An arginine, long and positively charged, sits on one of the helices that form the site explored here on the Streptococcus helicase BlpT. The binder is a nanobody, whose three variable loops are called CDR1, CDR2 and CDR3.

The target, possibly a single domain of the protein: MNTVLFQARANRLIEDVLKAFQLDKRGTMDELRLEKHLQEILQVLNESTDINRLTIRLEKFYQNASFLIGLGDVQLSEATKRAWRAYDQFHYDQVKPKLLLHGNTRLG

The starting nanobody: QVQLQESGGGLVQAGGSLRLSCTTSGFTFGPFAISWFRQAPGEEREFVGAIASRLAGTDYADSVKGRFTISRDNAKNTFYLQMNSLKTEDTAVYYCARFDILRSGVLLAVWGQGTQVTVSS

Modelled complex:
């Protein structure tokens, strides 16, 4: 998958999580932190950057968001859970392999 | 309904330059990407390069890196393929394709009709 489609797919998936979560959130501290992580990664995806930096930033985002969703005071609706599962699958299929193969070198 | 129209093809001598255009219209819910592909007679269709509608960044096949540049003009809903230092092996029908990114990251593709580029020696 080329870098343009990689970026665009990540952007759409994370936008869908943010939109769904913004309808659900109660405003707990952990929910505000999760929302901030979602907004920050979307800003990174809107900037011109190389694939290696994007991959590293997406991994950091994933670790932070997964921690809050799994262990934080965060409640997700079924719609937000579906959006998160779609991103989680993308992260497993497309982001993790790039971290394991060559670090900062783009292939394609 | 999404529509694409390529233009700018023609005959050019090796070493020359040509600029292709891809104008898109139609309804869009979210982000999309424009990709250029080419197909020579008897060959499979080959990726050339891509640009997103809203995000920065481009991608190119190794065979065209440094010679071809993709750009966009948002005011005209038009995407360009600038082809420099053309070689006879660049002779092909060039297609633009639009990939809309839907829910769950599903891609919906629409293809243009293609424009002929012929590079003579």
């Amino acid at each position: 998958m080329n870098t343009v489609l990689f970026q665009a797919r990540a952007n759409r998936l994370i936008e869908d999580v943010l939109k769904a979560f913004q309808l659900d959130k109660r405003g707990t501290m952990d929910e505000l932190r999760l929302e901030k992580h979602l907004q920050e990664i979307l800003q990174v995806l809107n900037e011109s950057t190389d694939i290696n930096r994007l991959t590293i930033r997406l991994e950091k985002f994933y670790q932070n968001a997964s921690f809050l969703i799994g262990l934080g005071d965060v409640q997700l609706s079924e719609a937000t859970k579906r959006a998160w599962r779609a991103y989680d699958q993308f992260h497993y299929d497309q982001v993790k392999p790039k971290l394991l193969l060559h670090g900062n070198t783009r292939l394609g | 309904q999404v529509q694409l129209q390529e233009s700018g093809g023609g005959l050019v001598q090796a070493g020359g330059s040509l600029r292709l255009s891809c104008t898109t219209s139609g309804f869009t819910f979210g982000p999309f990407a424009i990709s250029w592909f080419r197909q020579a007679p008897g060959e499979e269709r080959e990726f050339v390069g891509a640009i997103a509608s809203r995000l920065a960044g481009t991608d190119y096949a190794d065979s065209v890196k440094g010679r071809f540049t993709i750009s966009r003009d948002n005011a005209k809903n038009t995407f360009y393929l600038q082809m420099n230092s053309l070689k006879t092996e660049d002779t092909a029908v060039y297609y633009c394709a639009r990939f809309d990114i839907l829910r769950s990251g599903v891609l919906l593709a629409v293809w243009g009709q293609g424009t002929q580029v012929t590079v003579s020696s």

Residues are numbered sequentially along each chain, not by an antibody scheme. Every structure and outcome here is a prediction, with no laboratory measurement behind it. Each trial mutates the current lead, the best design so far. At first this is the starting nanobody, which cannot be placed reliably on the target.

## Trial 1: Position 52

What does A52S, adding a hydroxyl in CDR2, do? The variant is expected to be a weaker binder and is dropped. Neither design has a dependable pose, so contacts cannot explain the difference.

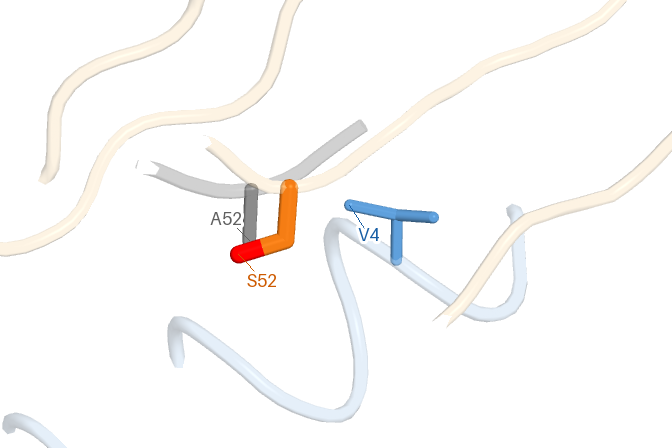
A52S near target Val4, with the old side chain gray, the new one orange and the target blue. These views use one predicted model apiece and draw its polar contacts as dashes; the text goes by what most predictions agree on, which may be fewer bonds.

## Trial 2: Position 104

How does S104D, a negative charge in CDR3, fare? It is expected to give a stronger binder and becomes the current lead. Where the serine design had no settled placement, binder Asp104 forms a salt bridge with target Arg82 and rests against target Ala86. Complementary charge plausibly helps position the loop.

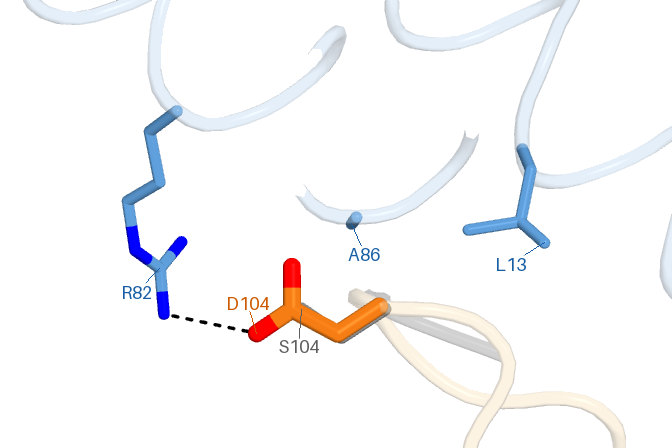
S104D with target Leu13, Arg82 and Ala86.

## Trial 3: Tryptophan at 104

What if D104W puts a large aromatic there instead? A far weaker binder is expected. Aspartate's contacts with target Arg82 and Ala86 give way to an uncertain pose, perhaps through lost charge, added bulk or both.

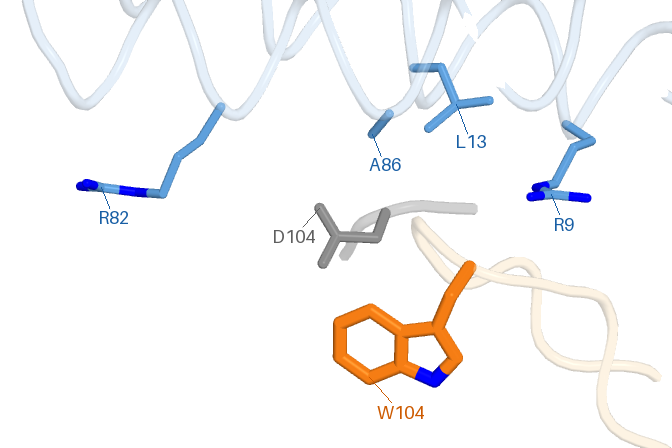
D104W with target Arg9, Leu13, Arg82 and Ala86.

## Trial 4: Position 51

Does CDR2 suit tryptophan, as in I51W? This design is expected to be a much weaker binder. Binder Ile51 only grazes target Val4, yet the mutant has no reliable placement. The large ring may disturb the nanobody's own packing at the base of the loop.

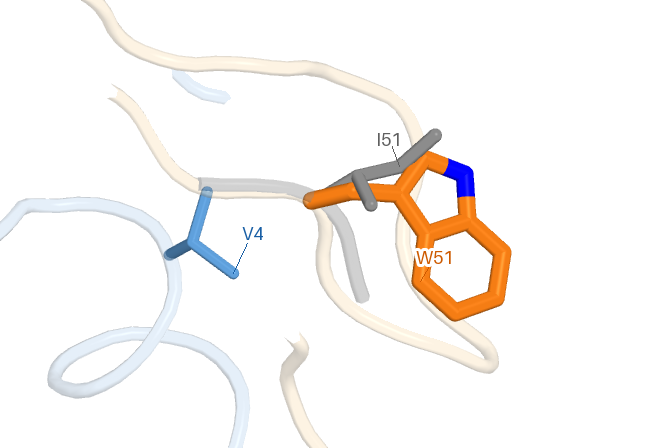
I51W laid onto the earlier pose, near target Val4.

## Trial 5: Position 50

What happens next door with A50H? The prediction is a far weaker binder. Binder Ala50 sets its methyl group against target Val4, and with histidine the pose becomes uncertain. A larger, polar ring probably does not fit this close hydrophobic contact.

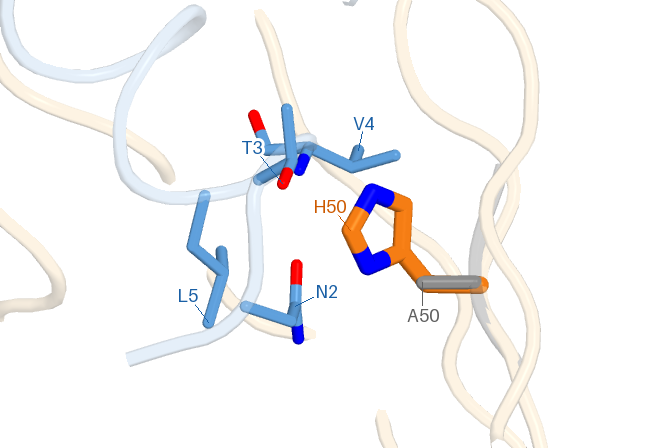
A50H laid onto the earlier pose, with target Asn2, Thr3, Val4 and Leu5.

## Trial 6: Valine at 52

How does the modest enlargement A52V turn out? It is expected to make a much weaker binder. Binder Ala52 brushes target Val4, whereas the valine design cannot be placed with confidence. A side chain that branches so near the backbone may crowd CDR2.

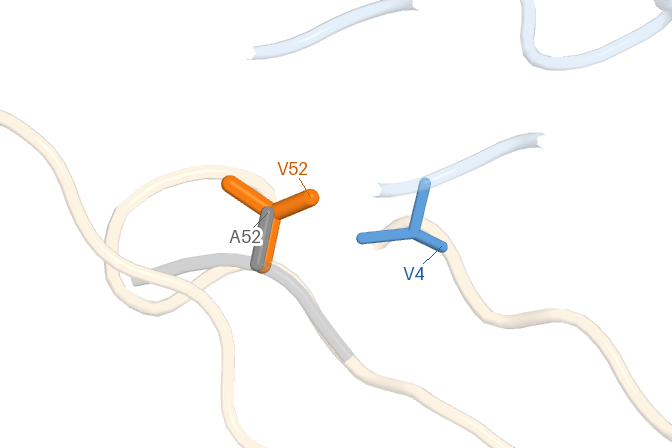
A52V laid onto the earlier pose, beside target Val4.

## Trial 7: Position 105

What comes of G105Y in CDR3? A far weaker binder is expected. The backbone of binder Gly105 hydrogen-bonds to target Arg9, and tyrosine leaves no dependable pose. Glycine, lacking a side chain, may permit the turn or close approach that this bond needs.

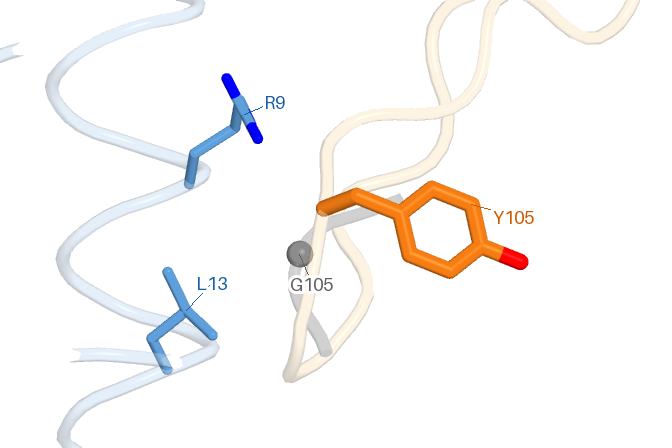
G105Y laid onto the earlier pose, with target Arg9 and Leu13.

## Trial 8: Position 33

What does A33V do in CDR1? The result is expected to be a stronger binder, and the mutation joins S104D in the current lead. Binder Ala33 scarcely reaches target Val4 and Leu5, while valine nestles against both. Its extra methyl groups seem to fill a gap over this hydrophobic patch.

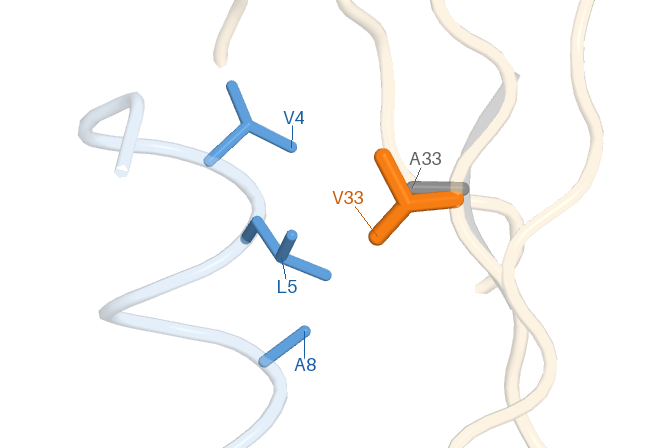
A33V with target Val4, Leu5 and Ala8.

## Trial 9: Tyrosine at 51

How does the current lead take I51Y? The variant is expected to be a far weaker binder. Isoleucine's faint contact with target Val4 gives way to an unresolved placement, as it did with tryptophan. Together these results suggest that binder position 51 lacks room for large rings.

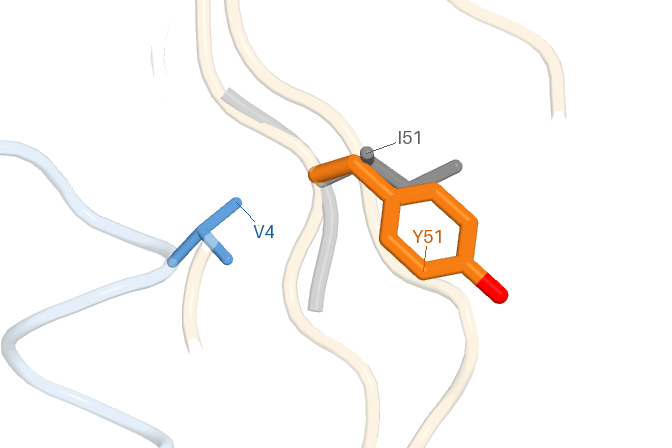
I51Y laid onto the earlier pose, near target Val4.

## Trial 10: Position 103

What follows when R103W trades a CDR3 charge for an aromatic surface? A weaker binder is expected. Binder Arg103 lightly touches target Arg12 and Asp16. Tryptophan lies against target Arg82 instead, and binder Asp104 loses its contact with target Ala86. The new packing may come at the neighbor's expense.

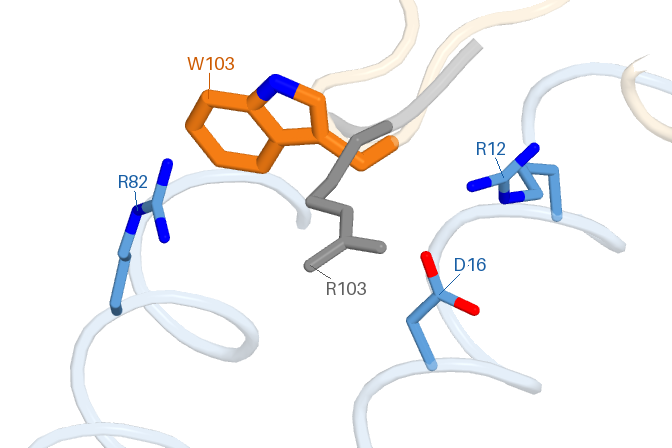
R103W with target Arg12, Asp16 and Arg82.

## Trial 11: Positions 103 and 105

And the pair R103W/G105Q? It is expected to yield a much weaker binder. The current lead's glancing contacts with target Arg12 and Asp16 and its backbone bond to target Arg9 give way to an unreliable pose. Since R103W alone costs less, replacing the glycine probably adds to the damage.

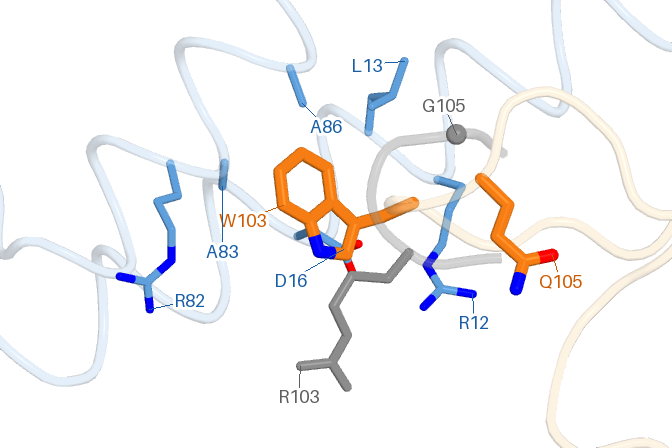
R103W/G105Q laid onto the earlier pose, with target residues including Arg12, Asp16 and Arg82.

## Trial 12: Phenylalanine at 50

Does a nonpolar ring, through A50F, suit the spot beside target Val4? This design is expected to be a far weaker binder. Alanine fits against that valine, but the phenylalanine design has no trustworthy placement. With histidine also faring poorly, size looks a likelier obstacle than polarity.

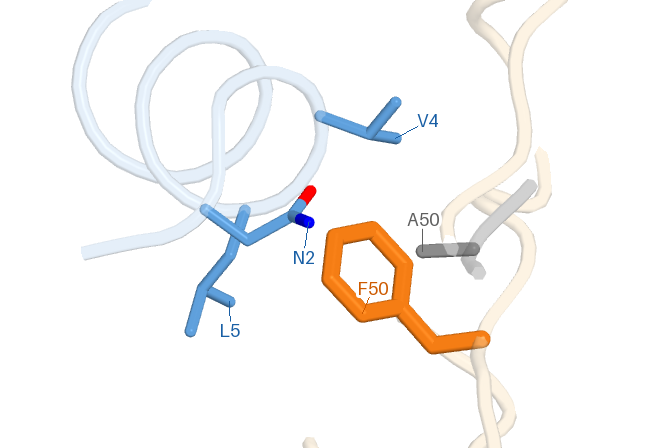
A50F with target Asn2, Val4 and Leu5.

## Trial 13: Position 56

What is the effect of A56P in CDR2? A stronger binder is expected, so the current lead takes on the proline. Binder Ala56 only skims target Asn46 and Ser48, while Pro56 sits against target Asn46 and Glu47, at the end of a helix. The ring offers more contact surface and may also steady the loop by restricting its backbone.

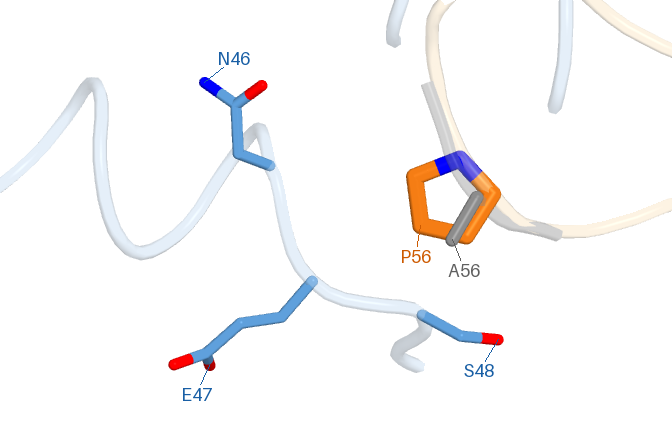
A56P with target Asn46, Glu47 and Ser48.

## Trial 14: Positions 52 and 108

How does A52S/L108Y, spanning CDR2 and CDR3, fare? It is expected to make a stronger binder, and both mutations enter the current lead. The contacts do not explain why. Binder Ser52 grazes target Val4 as alanine did, neither residue at 108 steadily touches the target, and binder Ile101 loses its packing against target Leu5. A52S was unfavorable in the starting design, but that was a different background, so neither mutation can take the credit alone.

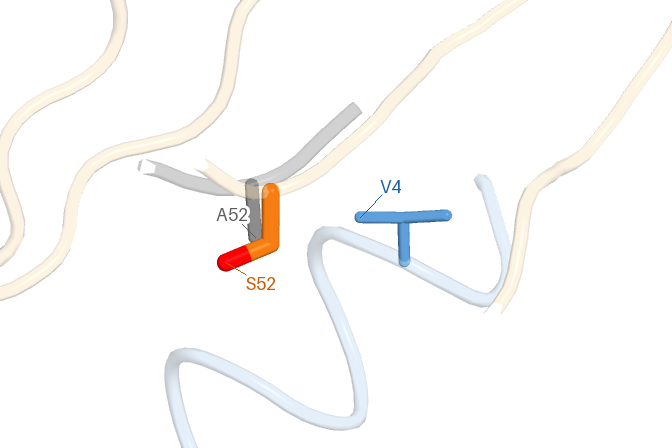
A52S beside target Val4.

## Trial 15: Positions 51 and 102

What about I51L/L102E, an isomer swap in CDR2 with a new acid in CDR3? The pair is expected to give a weaker binder. Before and after, binder position 51 just brushes target Val4 and position 102 just brushes target Arg12, with no salt bridge from the glutamate. These contacts reveal neither the cause nor which mutation is responsible.

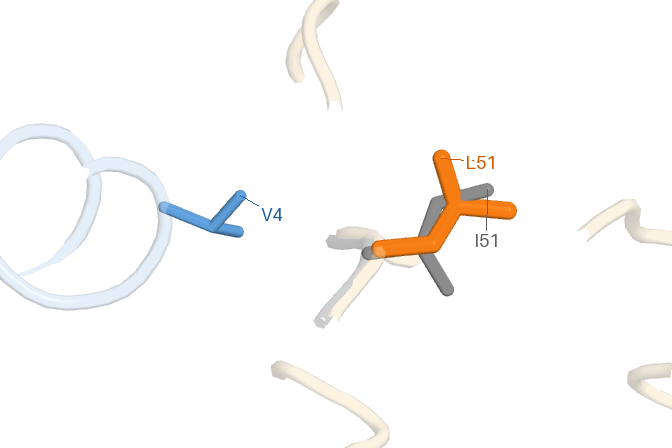
I51L near target Val4.

## Trial 16: Proline at 103

What does R103P bring to CDR3? The expectation is a weaker binder. In the current lead, binder Arg103 lies near the like charge of target Arg82. Proline removes that apparent repulsion and leans on target Arg12, so contacts alone do not account for the loss. Its rigid backbone may suit this loop poorly.

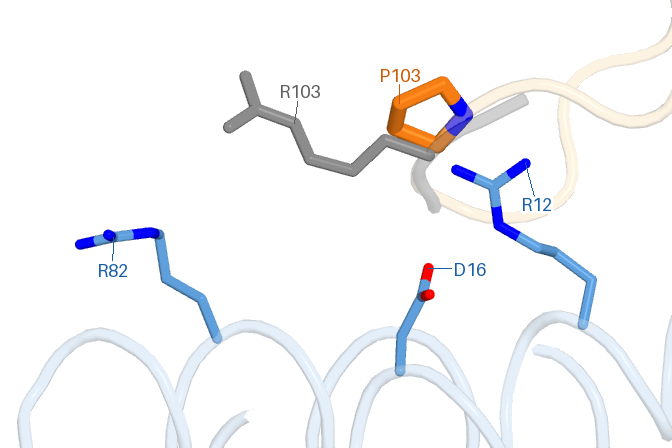
R103P with target Arg12, Asp16 and Arg82.

## Trial 17: Tyrosine at 104

How does D104Y compare with the current lead? It is expected to be a much weaker binder. Tyrosine lies against target Arg82 and Ala86 but cannot form aspartate's salt bridge. Binder Pro56 also loses contact with target Thr49, and binder Arg103 no longer sits near target Arg82. Aromatic packing appears a poor substitute for negative charge here.

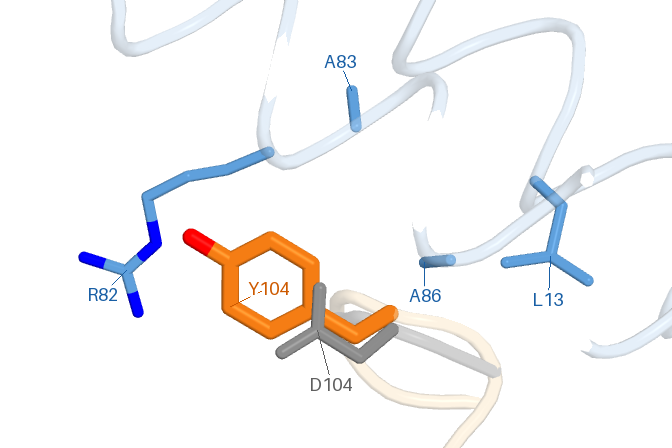
D104Y with target Leu13, Arg82, Ala83 and Ala86.

## Trial 18: Glutamate at 104

What if D104E lengthens the acid by one carbon? The variant is expected to be about as strong a binder, and the current lead keeps aspartate. Glutamate still meets target Ala86 but lacks the salt bridge to target Arg82, while binder Arg103 is no longer close to that arginine. The two changes may offset each other, or a nearby negative charge may matter more than one exact bridge.

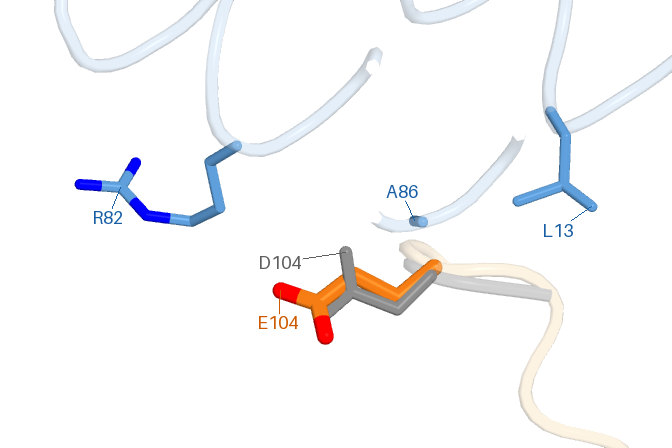
D104E with target Leu13, Arg82 and Ala86.

## The resulting design

The best design comes from trial 14 and carries A33V/A52S/A56P/S104D/L108Y. It is expected to be a far stronger binder than the start, and its interface is predicted with confidence.

Its sequence: QVQLQESGGGLVQAGGSLRLSCTTSGFTFGPFVISWFRQAPGEEREFVGAISSRLPGTDYADSVKGRFTISRDNAKNTFYLQMNSLKTEDTAVYYCARFDILRDGVLYAVWGQGTQVTVSS

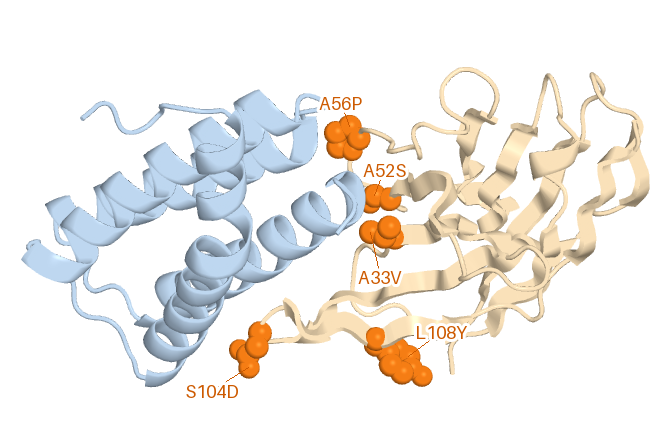
The whole final complex, with the target pale blue, the binder pale orange and side chains that differ from the start as orange spheres.

## What this target wants

The predictions favor closely fitted hydrophobic side chains over target Val4 and Leu5. Binder Val33 covers both, Ala50 meets the valine, and Phe99 and Leu107 meet the leucine. Nearby, binder Phe47 rests on target Asn2, and binder Asp59 hydrogen-bonds to target Thr3.

In CDR2, proline is favored at 56, against target Asn46, Glu47 and Thr49. Binder Leu55 contacts target Gln7, Ala8, Asn11 and Asn46, and binder Arg54 forms a salt bridge with target Glu15, although no trial varies those two binder positions.

CDR3 faces the target's arginines. Here the predictions favor an acid at 104 near target Arg82, and glycine at 105 with its backbone bonded to target Arg9. Binder Ile101 adds packing and a backbone hydrogen bond to target Arg12. At 103, arginine is preferred to tryptophan or proline despite the nearby like charge. Binder Ser52 and Tyr108 are supported only as a pair.

The predictions argue against rings at binder position 50, large aromatics at 51 or 104, valine at 52 and bulky replacements for Gly105. A light contact does not always mean room to grow: added size is favored at binder positions 33 and 56, but the largest replacements tried at 51 and 52 are expected to give far weaker binders.